The target was a J domain-containing protein, one of a family best known as partners of Hsp70 chaperones. Its binding site combined a loop near the N-terminus with a neighbouring helical surface, offering aromatic side chains bordered by charged ones.

Target sequence: MNDYFKDEISKYIFYLVELKGKLQLDFLGVNITHYSNKKVAERWYKEIVKLIHPDKCNHPKATEAMQALEKLYSGMK

Starting binder, an 83-residue helical miniprotein: MSERMREFLLEFIEENYKKPSVNAAIGLFMYLDDGYSLDEAREKIKEEAKKKPHGKKDFKEVEKVIKVLKKIEKEDKLKKLNQ

Predicted structure:
Amino acid sequence: MNDYFKDEISKYIFYLVELKGKLQLDFLGVNITHYSNKKVAERWYKEIVKLIHPDKCNHPKATEAMQALEKLYSGMK
Amino acid sequence: MSERMREFLLEFIEENYKKPSVNAAIGLFMYLDDGYSLDEAREKIKEEAKKKPHGKKDFKEVEKVIKVLKKIEKEDKLKKLNQ
């Protein structure tokens, strides 16, 4: 992974807030197994929540990123 | 950064997502979104590029984007003054 980012939290927030569609999913590491295996989807979701949840970070877009994450995860359940 | 600058930079990222330089463009976006000036963000990306094997190539690609962003920024400032 190239390290032009300030930190990993900012990276995921960028992916969730600023990207859309297939590109967003590719950067987030989402593939067909997230839609066919609920354990894969839940593990993926929990790992990202650990980084970006507003209780854990002070990023001004953390809430917006969480909303985007929840929307993506809802399509995997 | 202005909405026009944001749209251009995101379009560049979308068109070049398979190239190694895309991570440098994303880094540029993050610095600008944090409130750094274009010159400040440029220097931060340049400094990070010095640490990487492909950094010179990455920075050269990002410089092309920065030149366009500087033009957009000047145009947006002129429009704002005329309102």

All structures and outcomes here were computed, and none was tested in the laboratory.

Initially, the binder's first two helices covered target Phe5, Phe14, Leu23 and Phe27, while residues from helix 2 through helix 4 surrounded target Tyr4. Salt bridges reached target Lys6, Glu18 and Lys61. Each round was compared with the working design, the best found up to that point.

Round 1 tried P20L+E48K. Binder Pro20, in a loop, had no steady target contact, and Glu48 in helix 3 lay against target Tyr4. Computed binding went up, and both changes were kept. Lys48 still met Tyr4, Leu20 stayed clear, and binder Lys52 lost its hold on target Asp3. These contacts did not explain the gain.

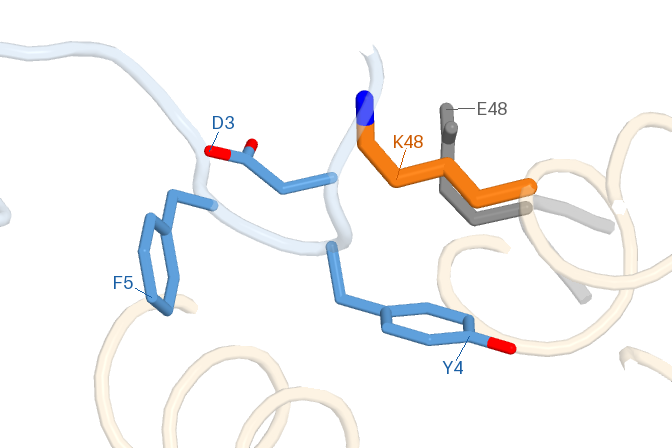
E48K beside target Asp3, Tyr4 and Phe5, with the old side chain gray, the new one orange and target residues blue. In every panel, a dashed line is a polar contact in that particular model; the text goes by what most predictions agree on, which may be fewer bonds.

Round 2, F12Y+Y31L, involved binder Phe12 in helix 1, which lacked a steady contact, and Tyr31 in helix 2, which rested on target Lys6. The modelled interaction was essentially unchanged, so the working design stood. Neither new residue engaged the target, suggesting that Tyr31's contact was dispensable.

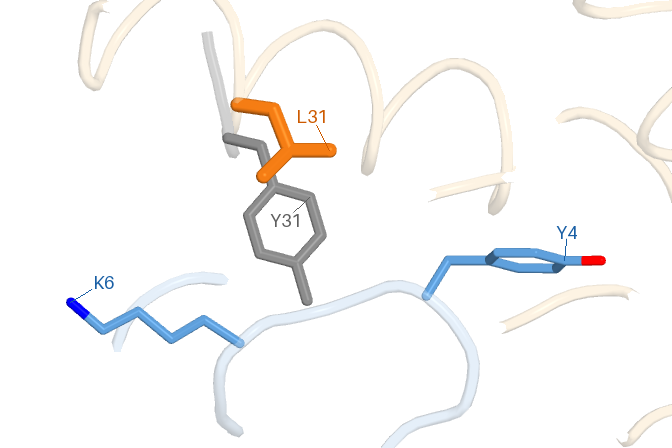
Y31L with target Tyr4 and Lys6.

In round 3, A24L+D34E altered helix 2, where Ala24 touched target Tyr4 and Asp34 formed a salt bridge with target Lys6. The predicted effect was strongly negative, and no reliable bound arrangement emerged. Leucine may have crowded Tyr4, or the longer acid may have fitted poorly.

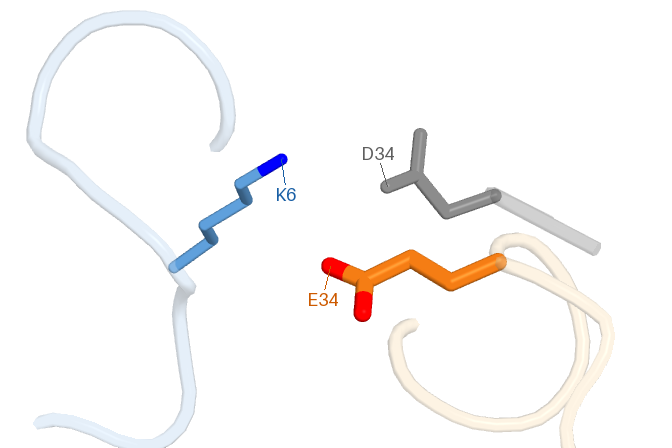
D34E with target Lys6.

Round 4 made N23S in helix 2, where the asparagine lay against target Phe5. Computed binding went down. Serine only grazed target Tyr4, although binder Lys52 regained target Asp3. The shorter side chain probably left Phe5 less well covered.

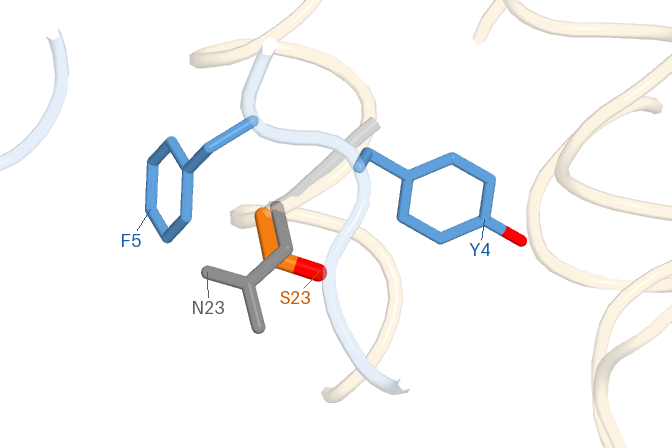
N23S with target Tyr4 and Phe5.

Round 5 returned to binder Ala24, next to target Tyr4, with A24V. The modelled interaction got weaker. Valine still touched the ring, but binder Asn23 shifted from target Phe5 to Asn2 and Asp3. As round 3 had hinted, this position seemed to have little spare room.

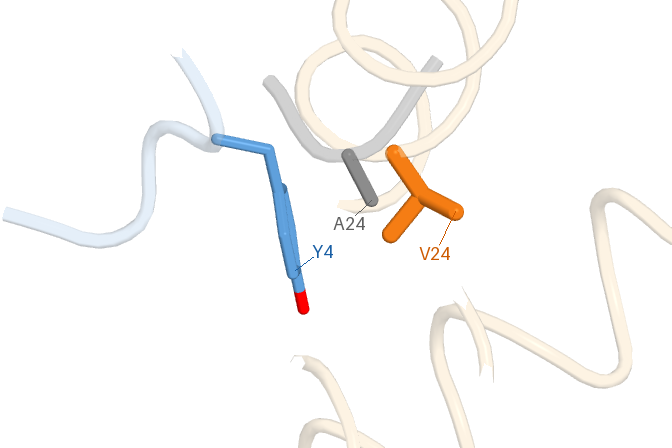
A24V with target Tyr4.

Round 6, F29R, replaced a helix 2 ring that sat against target Phe14 and Glu18. The calculation strongly disfavored it and could not place the binder with confidence. Arginine might in principle have paired with Glu18, but a broad nonpolar surface against Phe14 apparently mattered more.

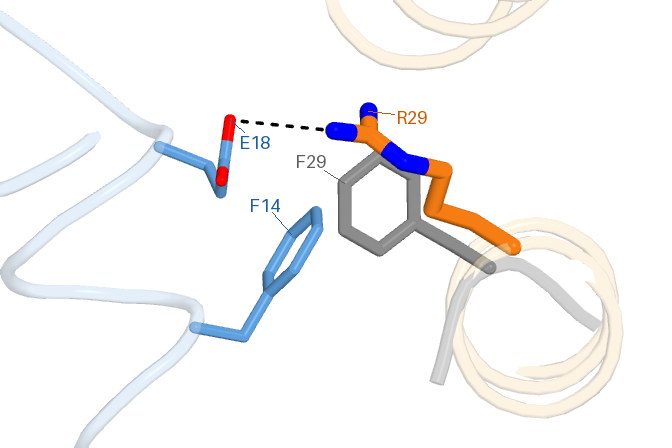
F29R with target Phe14 and Glu18.

Round 7 combined K51T+D58M. Binder Lys51 in helix 3 had no lasting contact, whereas Asp58 in helix 4 touched and hydrogen-bonded to target Tyr4. The predicted effect was negative, and the binder's placement became uncertain. Methionine could not replace the carboxylate as a hydrogen-bond acceptor, a plausible but unisolated cause.

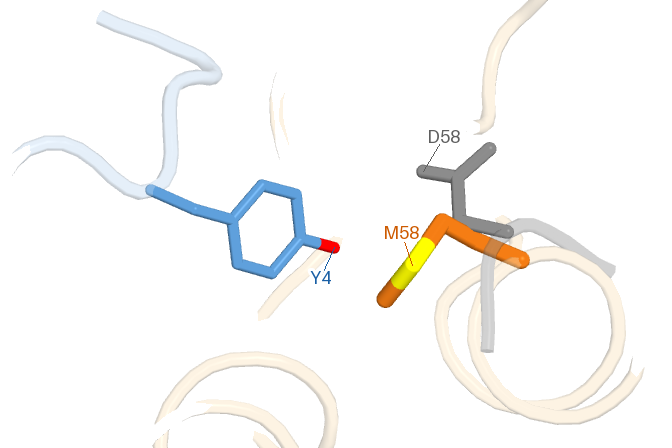
D58M with target Tyr4.

Round 8 tested A49S, at a helix 3 alanine touching target Tyr4. Computed binding stayed about level, and the change was not kept. Serine preserved the contact, presumably because it was also small.

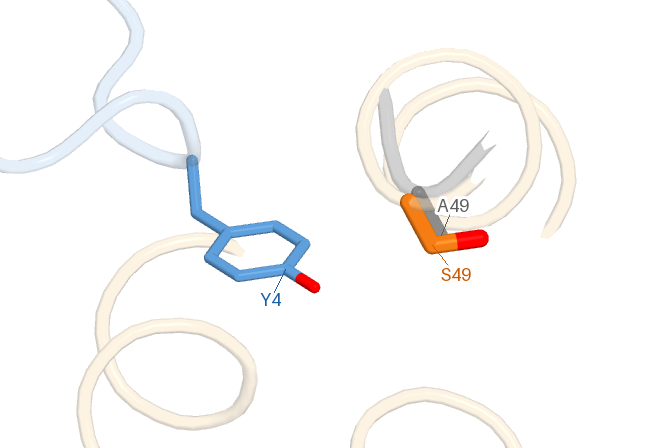
A49S with target Tyr4.

Round 9 brought N23M+I26M to helix 2. Asn23 had touched target Phe5, and Ile26 target Phe5, Phe14 and Phe27. The modelled interaction got much stronger, and the pair entered the working design. Met23 reached target Asn2, Asp3 and Phe27, Met26 retained the isoleucine's partners, and binder Lys52 recovered its hydrogen bond to the Asp3 backbone. Flexible, nonpolar methionines likely moulded well to the aromatic patch, though their separate contributions were unknown.

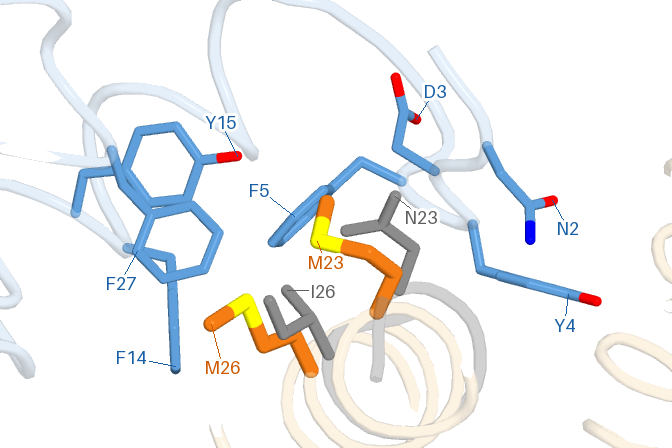
N23M+I26M with target Asn2, Asp3, Tyr4, Phe5, Phe14, Tyr15 and Phe27.

In round 10, Y17L+G27I replaced binder Tyr17 in helix 1, which leaned on target Leu23, and Gly27 in helix 2, which just brushed target Tyr4. Computed binding fell sharply, with no dependable model of the complex. Isoleucine may have been too bulky for the glycine's space, and losing the tyrosine ring may also have hurt.

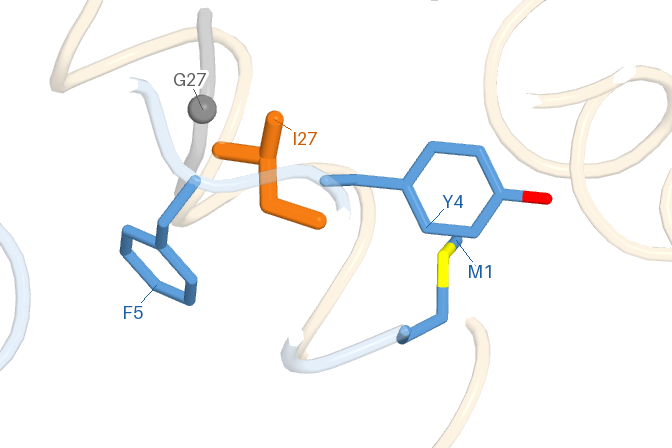
G27I with target Met1, Tyr4 and Phe5.

Round 11 tried L10I+D33W. Binder Leu10 in helix 1 covered target Phe14, and Asp33 in helix 2 paired with target Lys61 while lying near the like-charged Glu18. The predicted effect was strongly negative. Trp33 spread over target Ile13, Phe14, Val17, His59 and Lys61 and hydrogen-bonded to Glu18, while Ile10 touched Glu18 instead of Phe14. The broader contact apparently could not offset losing the salt bridge, the leucine's fit, or both.

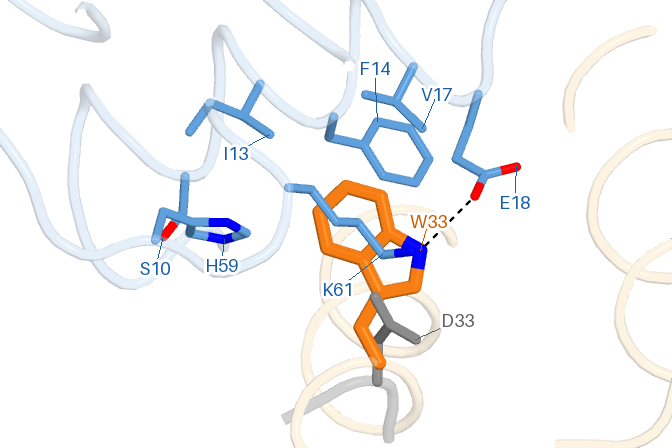
D33W with target Ser10, Ile13, Phe14, Val17, Glu18, His59 and Lys61.

Round 12 was I13F+D34Q. Binder Ile13 in helix 1 skimmed target Phe14 and Leu19, and Asp34 held its salt bridge to target Lys6. The modelled interaction got much weaker. Phe13 settled on Phe14, but binder Leu10 lost that contact, and neutral Gln34 hardly reached Lys6. Competition for Phe14 and the missing charge were both possible causes.

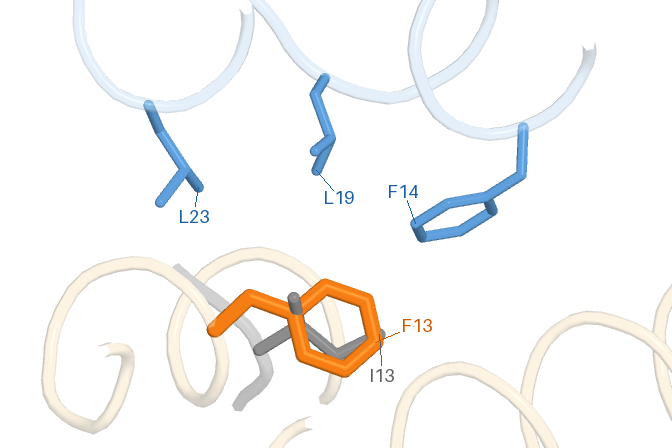
I13F with target Phe14, Leu19 and Leu23.

Round 13 paired E14I+M26F. Binder Glu14 in helix 1 lightly touched target Leu23, and Met26 nestled among target Phe5, Phe14 and Phe27. Computed binding went down steeply. Ile14 remained marginal, and Phe26 added target Tyr15, but binder Leu10 again lost Phe14. A rigid ring may have disturbed packing that isoleucine and methionine allowed.

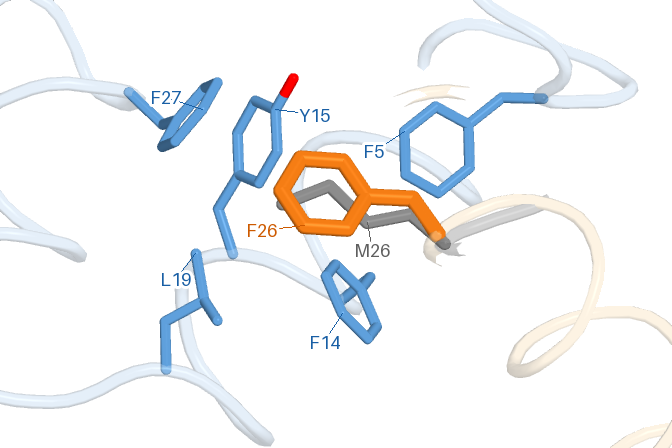
M26F with target Phe5, Phe14, Tyr15, Leu19 and Phe27.

Round 14, L10M+F29I, changed binder Leu10 and Phe29, both lying on target Phe14, with Phe29 also meeting target Glu18. The pair was heavily disfavored by the calculation. Met10 made only glancing contacts, and Ile29 kept Phe14 but lost Glu18. Even nonpolar replacements seemed unable to reproduce the original fit.

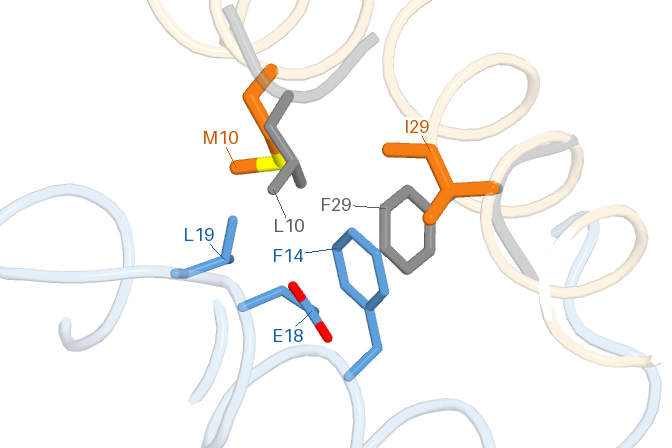
L10M+F29I with target Phe14, Glu18 and Leu19.

Round 15 introduced A25P early in helix 2, where the alanine had no steady target contact. The predicted effect was positive, and the change was carried forward. Proline also stayed off the target, but binder Val22 gained target Phe27, and Met23 gained target Tyr4 and Phe5. Often tolerated in a helix's first turn, proline may have set the backbone so that its neighbours fitted better.

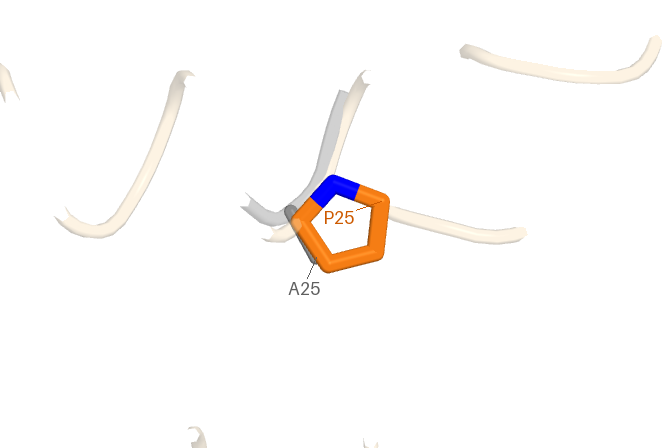
A25P, with no target residue near enough to be drawn.

Round 16 applied I45F+K52Y. Binder Ile45 in helix 3 touched target Tyr4, and Lys52, in the following loop, lay against target Asp3 and Tyr4 and hydrogen-bonded to the Asp3 backbone. The modelled interaction weakened greatly. Those contacts survived and new hydrogen bonds reached target Asn2, but binder Met23 lost target Tyr4 and Phe27. The added rings perhaps nudged the target's loop out of position.

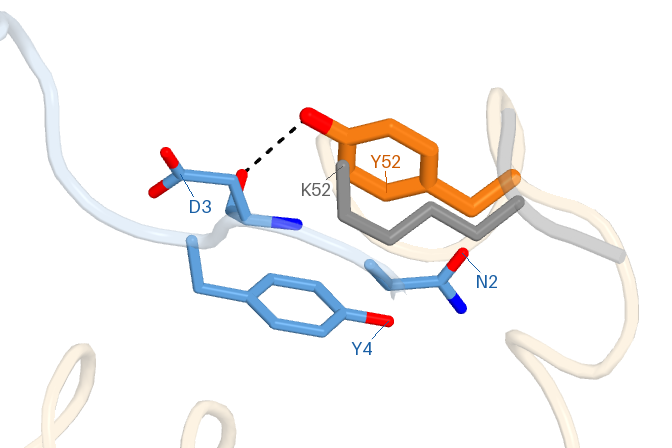
K52Y with target Asn2, Asp3 and Tyr4.

In round 17, K52R+D58G changed binder Lys52, the partner of target Asp3 and Tyr4, and Asp58, which hydrogen-bonded to Tyr4. Computed binding went down. Arg52 kept Tyr4 but switched its hydrogen bond to the backbone of target Asn2, and Gly58 made no steady contact. As in round 7, losing the aspartate was a likely contributor.

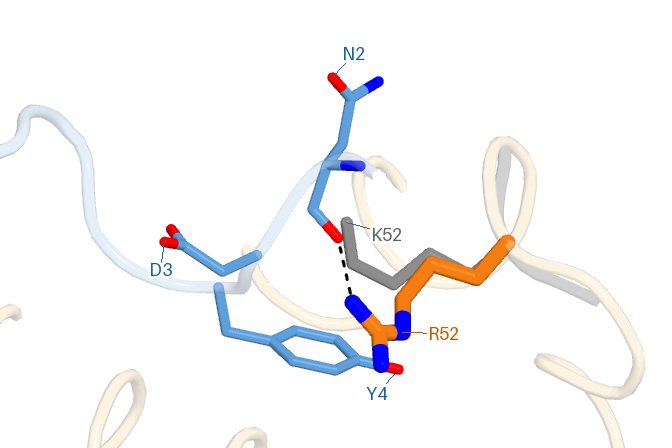
K52R with target Asn2, Asp3 and Tyr4.

The best design overall came from round 15 and carried P20L+N23M+A25P+I26M+E48K. Its interface was modelled with confidence, and its predicted binding was far stronger than at the start.

Final sequence: MSERMREFLLEFIEENYKKLSVMAPMGLFMYLDDGYSLDEAREKIKEKAKKKPHGKKDFKEVEKVIKVLKKIEKEDKLKKLNQ

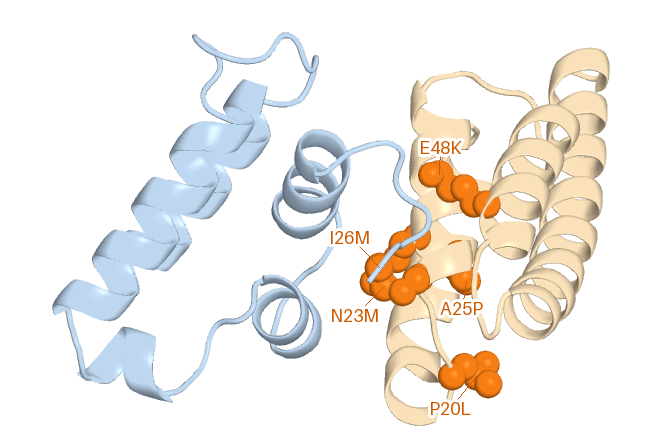
The whole final complex, with the target pale blue, the binder pale orange and side chains that differ from the start as orange spheres.

Overall, the predictions favored close nonpolar packing over the target's aromatic patch. That meant flexible methionines at binder positions 23 and 26 against target Phe5 and Phe27, binder Leu10 and Phe29 against target Phe14, and binder Tyr17 against target Leu23. Proline at binder position 25 appeared to help indirectly.

Around target Tyr4, the calculation favored small side chains at binder positions 24 and 49, with Ile45 and Lys48 alongside and Asp58 supplying a hydrogen bond. The best design also kept binder Lys52 on the backbone of target Asp3, and binder Asp33 and Asp34 opposite target Lys61 and Lys6, though these polar residues were only ever changed in pairs.

The predictions argued against extra bulk near target Tyr4, a short polar residue at binder position 23, and arginine at binder position 29. Every pair that added an aromatic ring at the interface was also disfavored, even when the ring gained contacts, so fit appeared to matter more than size.